Mutations in a nanobody designed against an ASCH domain-containing protein

The target is an ASCH domain-containing protein from Bacillaceae.

Target sequence: MEHTMRLNETPFYSMKSGRKKVEVRLNDEKRRRVKVGDTITFTKIPEGNETLTVEVISLKQYSSFKEMYENIPASDFDAVGSSIGEMVEQTYQIYSPEKEKEWGTLAIIIRLMDGKSHKY

Starting nanobody, numbered sequentially rather than by an antibody scheme: EVQLVESGGGLVQPGGSLRLSCAASGFTVSRRSMAWYRQAPGKGRELVAGIYTDGSTNYADSVKGRFTISRDNAKNTLYLQMNSLRPEDTAVYYCAADRFRFASADEVKYYWGQGTLVTVSS

In silico complex, binder last:
Amino acid sequence: MEHTMRLNETPFYSMKSGRKKVEVRLNDEKRRRVKVGDTITFTKIPEGNETLTVEVISLKQYSSFKEMYENIPASDFDAVGSSIGEMVEQTYQIYSPEKEKEWGTLAIIIRLMDGKSHKY
Amino acid sequence: EVQLVESGGGLVQPGGSLRLSCAASGFTVSRRSMAWYRQAPGKGRELVAGIYTDGSTNYADSVKGRFTISRDNAKNTLYLQMNSLRPEDTAVYYCAADRFRFASADEVKYYWGQGTLVTVSS
Repeated sequence: MEHTMRLNETPFYSMKSGRKKVEVRLNDEKRRRVKVGDTITFTKIPEGNETLTVEVISLKQYSSFKEMYENIPASDFDAVGSSIGEMVEQTYQIYSPEKEKEWGTLAIIIRLMDGKSHKY
Repeated sequence: EVQLVESGGGLVQPGGSLRLSCAASGFTVSRRSMAWYRQAPGKGRELVAGIYTDGSTNYADSVKGRFTISRDNAKNTLYLQMNSLRPEDTAVYYCAADRFRFASADEVKYYWGQGTLVTVSS
């Protein structure tokens, strides 16, 4: 199964470099369709002119972002040097604690399919 | 808390130069994609120049060859060197930093500075 998602500039380049091995999202309806072995094509936003394709290696659900960050090394998020508290605070600027409680969280463990992005 | 504070704007004659600075706190400038945007009176905010975590840069066609984006990691500061200024460069210039580092969403969000005014009078 092939999925399409958007990826912000900083995490996009982090993933392209191979440093970011885990993508962080709410476990909402769209993310719940992702299965191990599927592919995801990320479009870099806001430009929309570059894509990156990954294979889903594993999926890990957590009730909170705090639990996720306690159980996956910071290096896999490209977040070395950040405390768990800082990571949670930054994540709450994107996803509210109410949404976290409503949906839960999803760690998507990925592998770059060719190590290159596609520009158009 | 993340803060971006621009400085270096002012009044300048056509053909002149200015260097804008953006002092960042609450994050390391080398770990985030950053950009300068500008907004002329009655216009929308438009990208001027971007710098990415791998050091690559992007420029609006209207400023290529005249403007240079850079950063000083030791000072945690982003710069915009503006040369050969034209009246159409008159705008409030904003420093922007990507809010996302390790988590993502399907939307764009930036941290923004309050802006610094550049006036190029003919």

Nothing here is measured; every structure and outcome is a computed prediction.

The predicted binding verdict for p.Ala103Leu with p.Tyr110Arg, both in the binder's CDR3, is an improvement. Ala103 touches only target Val24, while the larger leucine also reaches Gln90, Thr91 and Ile94. Binder Tyr110 grazes target Glu9, whereas arginine forms a salt bridge with it. Either added burial or charge pairing could help, and this design becomes the parent sequence.

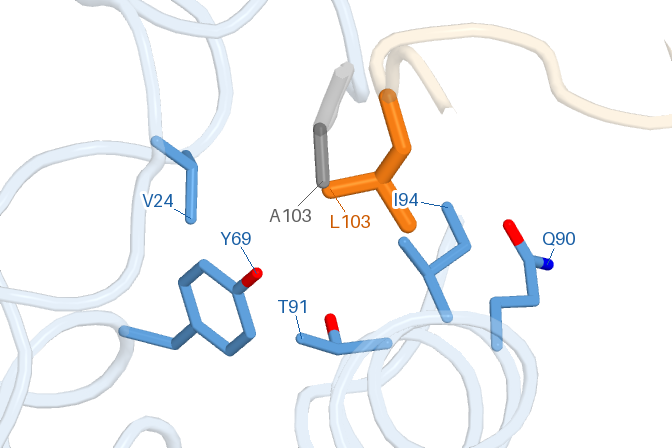
p.Ala103Leu near target Val24, Gln90, Thr91 and Ile94, with the old side chain gray, the new one orange and target residues blue. These views use one predicted model apiece and draw its polar contacts as dashes; the text goes by what most predictions agree on, which may be fewer bonds.

Once p.Arg99Leu is made in CDR3, the binder is expected to grip more loosely than the parent sequence. Arg99 hydrogen-bonds to target Gln93. Leucine has no polar tip and only brushes target Gln93 and Ile94, apparently offering little in exchange.

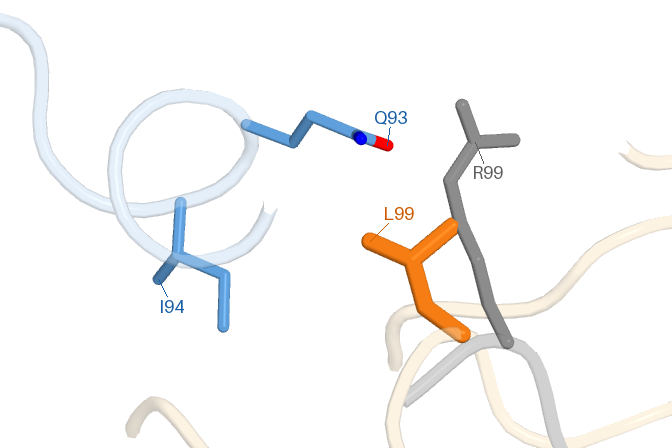
p.Arg99Leu beside target Gln93 and Ile94.

The binder with p.Leu103Ser and p.Ala105Ser in CDR3 is predicted to underperform the parent sequence. Ser103 keeps target Val24 but loses Gln90, Thr91 and Ile94. Binder position 105 retains its backbone hydrogen bond to target Asn8 and shifts its packing from Ile94 to Tyr95. Lost leucine packing is a plausible cause, though this design cannot separate the mutations.

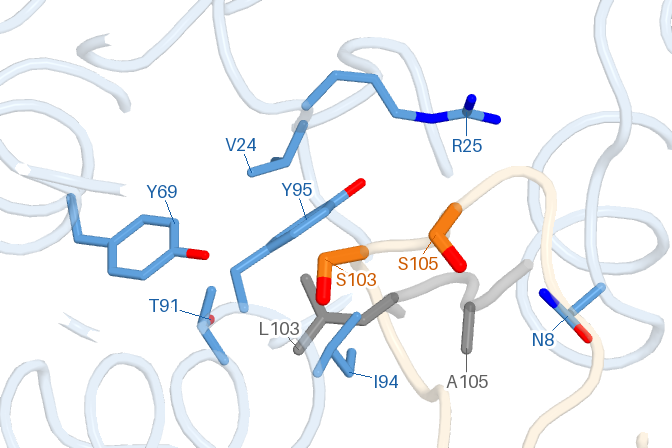
p.Leu103Ser and p.Ala105Ser near target Asn8, Val24, Ile94 and Tyr95.

Should p.Met34Ser be made in CDR1, recognition of the target is predicted to improve. Neither side chain has a steady target contact, so the effect is presumably indirect. Elsewhere, binder Ser33 and Tyr37 gain hydrogen bonds to target Glu9 and Glu47 respectively, while bonds to target Arg19 and Gln93 disappear. The mutation joins the parent sequence.

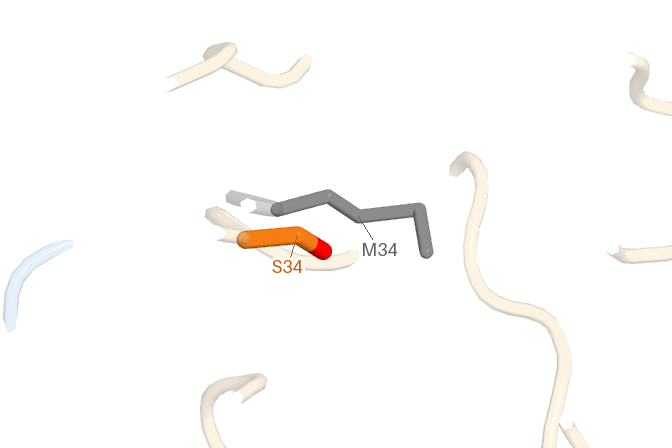
p.Met34Ser, with no target residue near enough to draw.

The design with p.Asp106Phe and p.Arg110Gln in CDR3 is computed to be a severely impaired binder. Asp106 forms salt bridges with target Arg25, Lys30 and Arg31; phenylalanine keeps only a backbone hydrogen bond to target Arg6. Binder Gln110 loses the arginine's bridge to target Glu9 and its packing against Pro46. Removing both complementary charges probably explains the drop.

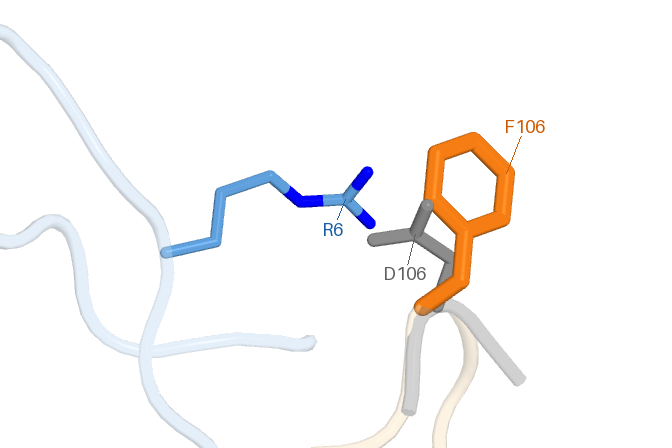
p.Asp106Phe near target Arg6, with the old binder overlaid on the new pose.

For p.Phe102Gln in CDR3, the predicted binding verdict is much worse. Phe102 nestles against target Tyr69, Phe77, Ala79 and Met87, a largely hydrophobic patch that seems ill suited to a polar amide. The mutant cannot be placed reliably on the target, so its contacts are unknown.

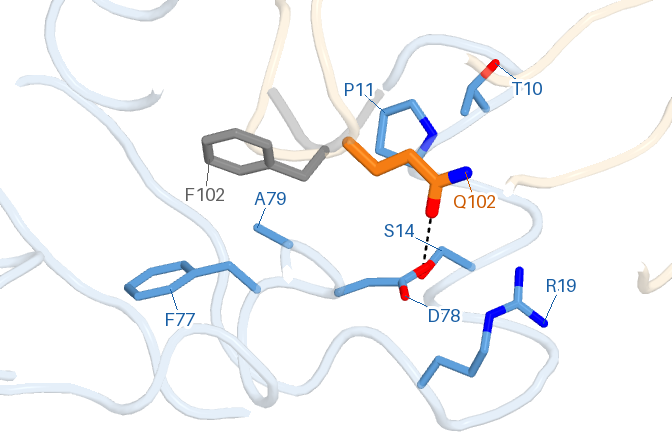
p.Phe102Gln with target Pro11, Phe77 and Ala79.

With p.Arg32Tyr in CDR1 and p.Asp54Val in CDR2, the binder is expected to hold the target far more loosely than the parent sequence does. Position 32 only skims target Thr10 either way, and Val54 gains packing against target Arg19 where aspartate had no steady partner. Contacts with target Arg6, Glu9 and Gln90 are lost elsewhere, but the local changes do not explain so large a decline.

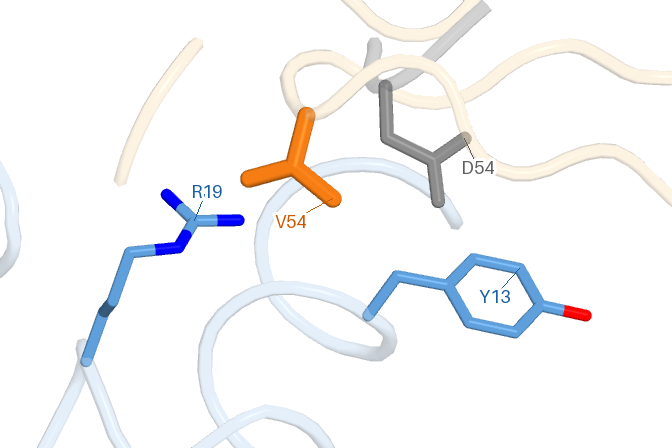
p.Asp54Val beside target Tyr13 and Arg19.

The binder with p.Thr53Arg in CDR2 and p.Ala105Tyr in CDR3 is predicted to fall far short of the parent sequence. Both original residues touch the target only lightly. Arg53 gains a salt bridge to target Asp78, and Tyr105 rests against target Ile94 and Tyr95. However, neighboring binder Ser104 loses its bond to the backbone of target Asn8. Added bulk may disturb the fit, but neither mutation can be singled out.

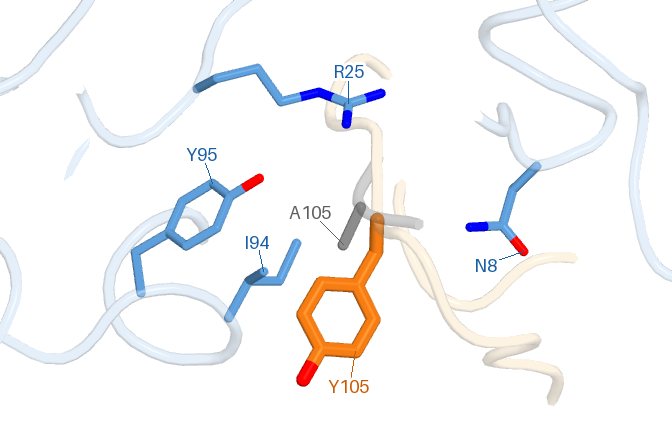
p.Ala105Tyr among target Asn8, Arg25, Ile94 and Tyr95.

If p.Arg31Tyr is made in the binder's CDR1, modelled recognition deteriorates. Both side chains merely graze target Thr10 and Val80, so direct contacts offer no explanation. Hydrogen bonds lost elsewhere, to target Glu9 and Glu47, suggest an indirect effect.

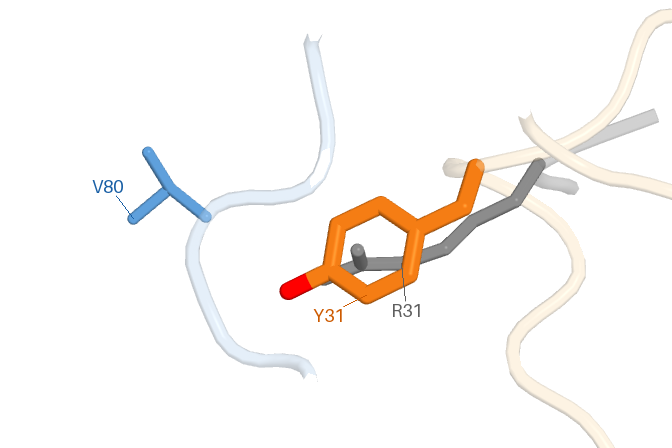
p.Arg31Tyr near target Val80.

The design with p.Ser104Arg in CDR3 is computed to be a much poorer binder. The small serine fits against target Leu7 and Pro11 and hydrogen-bonds to Asn8 and Tyr95. Arginine loses those bonds and brings a positive charge close to target Arg6 and Arg25. Repulsion and crowding probably outweigh its new packing.

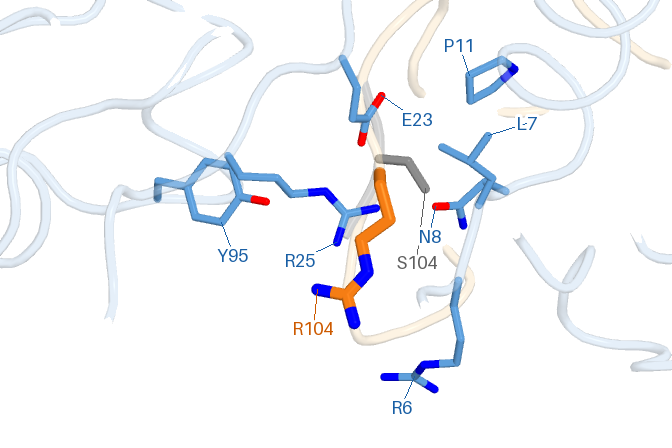
p.Ser104Arg among target Arg6, Leu7, Asn8 and Arg25.

The predicted binding verdict for p.Arg32Ser in CDR1 with p.Arg110Asp in CDR3 is a large decline. No trustworthy pose emerges for this design. In the parent sequence, Arg32 hardly meets the target, while Arg110 pairs with target Glu9. Aspartate could repel that glutamate, although the contribution of each mutation is unresolved.

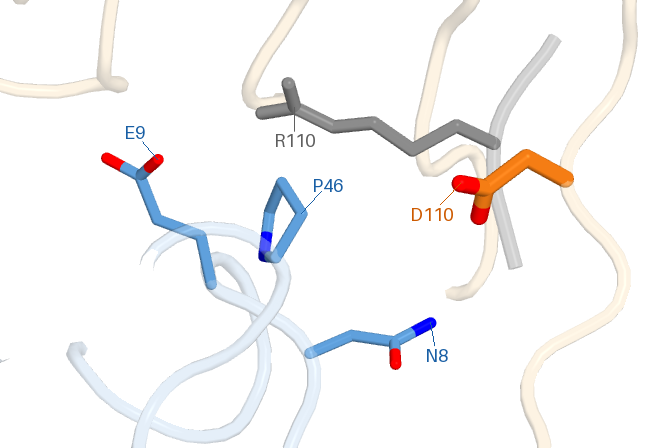
p.Arg110Asp with target Asn8, Glu9 and Pro46.

Once p.Phe102Ser and p.Asp106Ala are made in CDR3, the expected grip is far looser than that of the parent sequence. The binder gives up both the ring that lies against target Phe77 and Met87 and the carboxylate that pairs with target Arg25, Lys30 and Arg31. Small neutral side chains are unlikely to replace either, and the resulting pose is too uncertain to interpret.

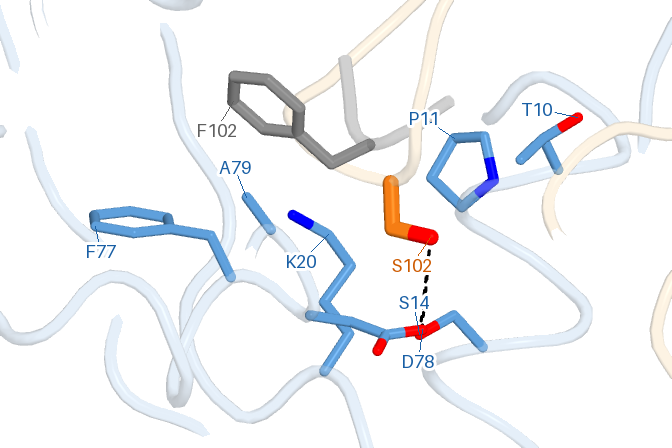
p.Phe102Ser with target Lys20, Phe77 and Ala79.

The binder with p.Arg101Asn in CDR3 is predicted to trail the parent sequence by a wide margin. Arg101 hydrogen-bonds to the backbone of target Asp78 and Val80 and lies against Ala79. Asparagine makes only glancing contacts, probably because it is too short to reach that loop's backbone.

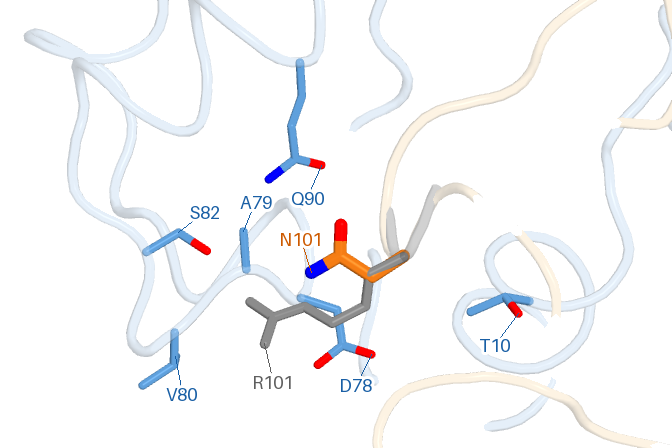
p.Arg101Asn near target Asp78, Ala79, Val80 and Ser82.

Should p.Asp106Trp be made in CDR3, recognition is expected to deteriorate. Tryptophan keeps a backbone hydrogen bond to target Arg6 but forfeits the salt bridges to Arg25, Lys30 and Arg31. This isolated mutation suggests that aromatic bulk cannot replace negative charge beside the basic cluster.

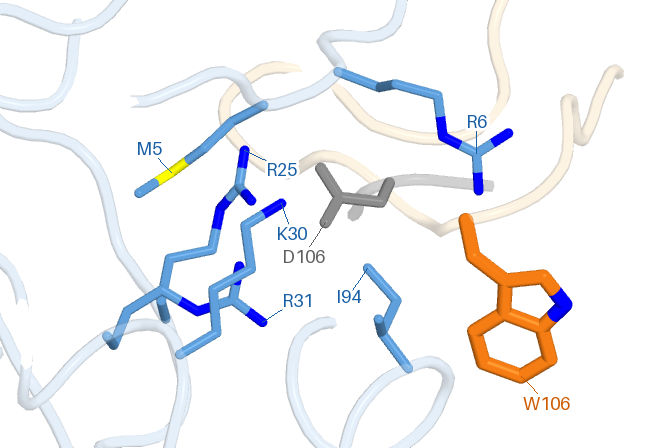
p.Asp106Trp near target Arg6, Arg25, Lys30 and Arg31.

The design with p.Phe100Arg in CDR3 is modelled as an impaired binder. Phe100 lies along a target helix at Gln90, Gln93 and Ile94. Arginine retains only Ile94 of these, while adding packing against target Asn8 and a backbone bond to Thr10. The flat ring seems to cover the helix better than a flexible, charged chain.

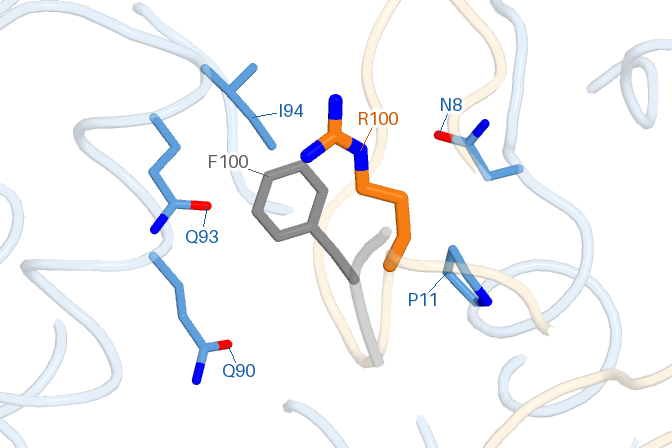
p.Phe100Arg near target Asn8, Gln90, Gln93 and Ile94.

For p.Arg110Tyr, which restores the starting residue in CDR3, the predicted binding verdict is much worse. Tyrosine hydrogen-bonds to target Glu9, but the salt bridge and the packing against target Pro46 are gone. This reversal isolates position 110 and suggests that charge pairing supplies something a neutral hydrogen bond does not.

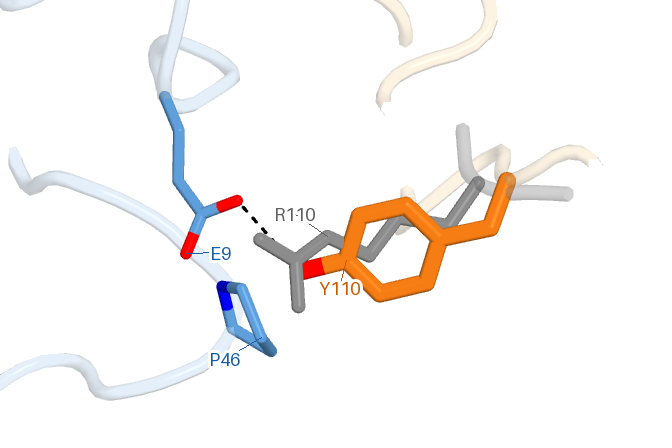
p.Arg110Tyr beside target Glu9 and Pro46.

Once p.Ala105Ser is made alone in CDR3, the binder is expected to grip more tightly than the parent sequence. Both residues sit loosely near target Asn8, Arg25, Ile94 and Tyr95. A hydroxyl may suit these partly polar surroundings, but no new contact explains the gain. The mutation is kept, and it points to p.Leu103Ser as the likelier liability in the earlier pair, although that design had a different parent sequence.

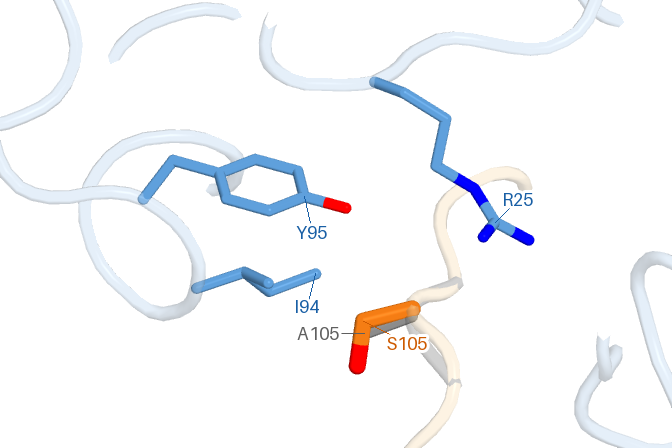
p.Ala105Ser near target Arg25, Ile94 and Tyr95.

The binder with p.Val108Leu and p.Lys109Tyr in CDR3 is predicted to outbind the parent sequence. Leucine, like valine, rests against target Ile45 and Pro46. Binder Tyr109 preserves the backbone hydrogen bond to target Asn8 and adds packing against Ile94. Fuller coverage of nonpolar surface by either residue may help, and both mutations are kept.

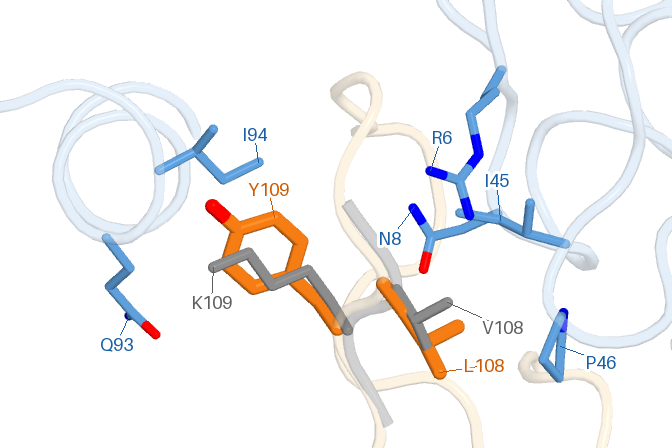
p.Val108Leu and p.Lys109Tyr near target Asn8, Ile45, Pro46 and Ile94.

This last design is the best overall, with a confidently modelled interface and far better predicted binding than the start. It carries p.Met34Ser, p.Ala103Leu, p.Ala105Ser, p.Val108Leu, p.Lys109Tyr and p.Tyr110Arg.

Final sequence: EVQLVESGGGLVQPGGSLRLSCAASGFTVSRRSSAWYRQAPGKGRELVAGIYTDGSTNYADSVKGRFTISRDNAKNTLYLQMNSLRPEDTAVYYCAADRFRFLSSDELYRYWGQGTLVTVSS

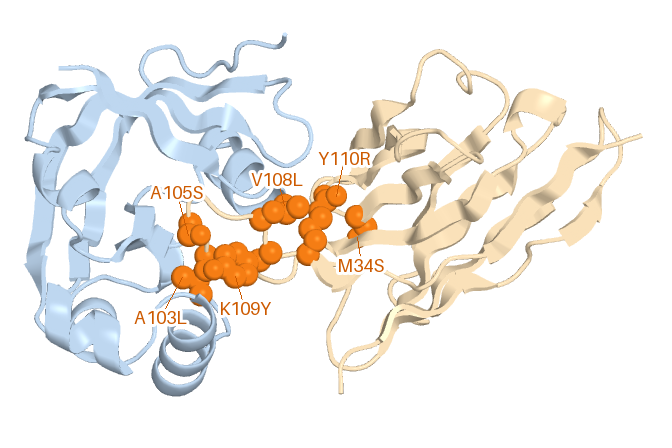
The final complex, with the target pale blue, the binder pale orange and side chains that differ from the start as orange spheres.

The predictions favor an interface carried mainly by CDR3, with charges matched to their surroundings. Binder Asp106 faces target Arg25, Lys30 and Arg31, and binder Arg110 pairs with target Glu9. The binder's long Arg101 reaches the target loop from Asp78 to Ser82.

They also favor nonpolar bulk at particular binder positions: Phe102 against target Phe77, Ala79 and Met87, and Phe100 and probably Leu103 along the target helix from Gln90 to Ile94. Binder Leu108 and Tyr109 are supported only as a pair. Small, polar serine is preferred at binder positions 104 and 105, and at 34, which has no steady target contact.

The predictions argue against removing the matched charges, replacing either of those phenylalanines with a polar residue, putting a large cation at binder position 104, or trading the binder's Arg31 for tyrosine or Arg99 for leucine. An added contact is not enough by itself, since several designs gain one and still lose predicted affinity.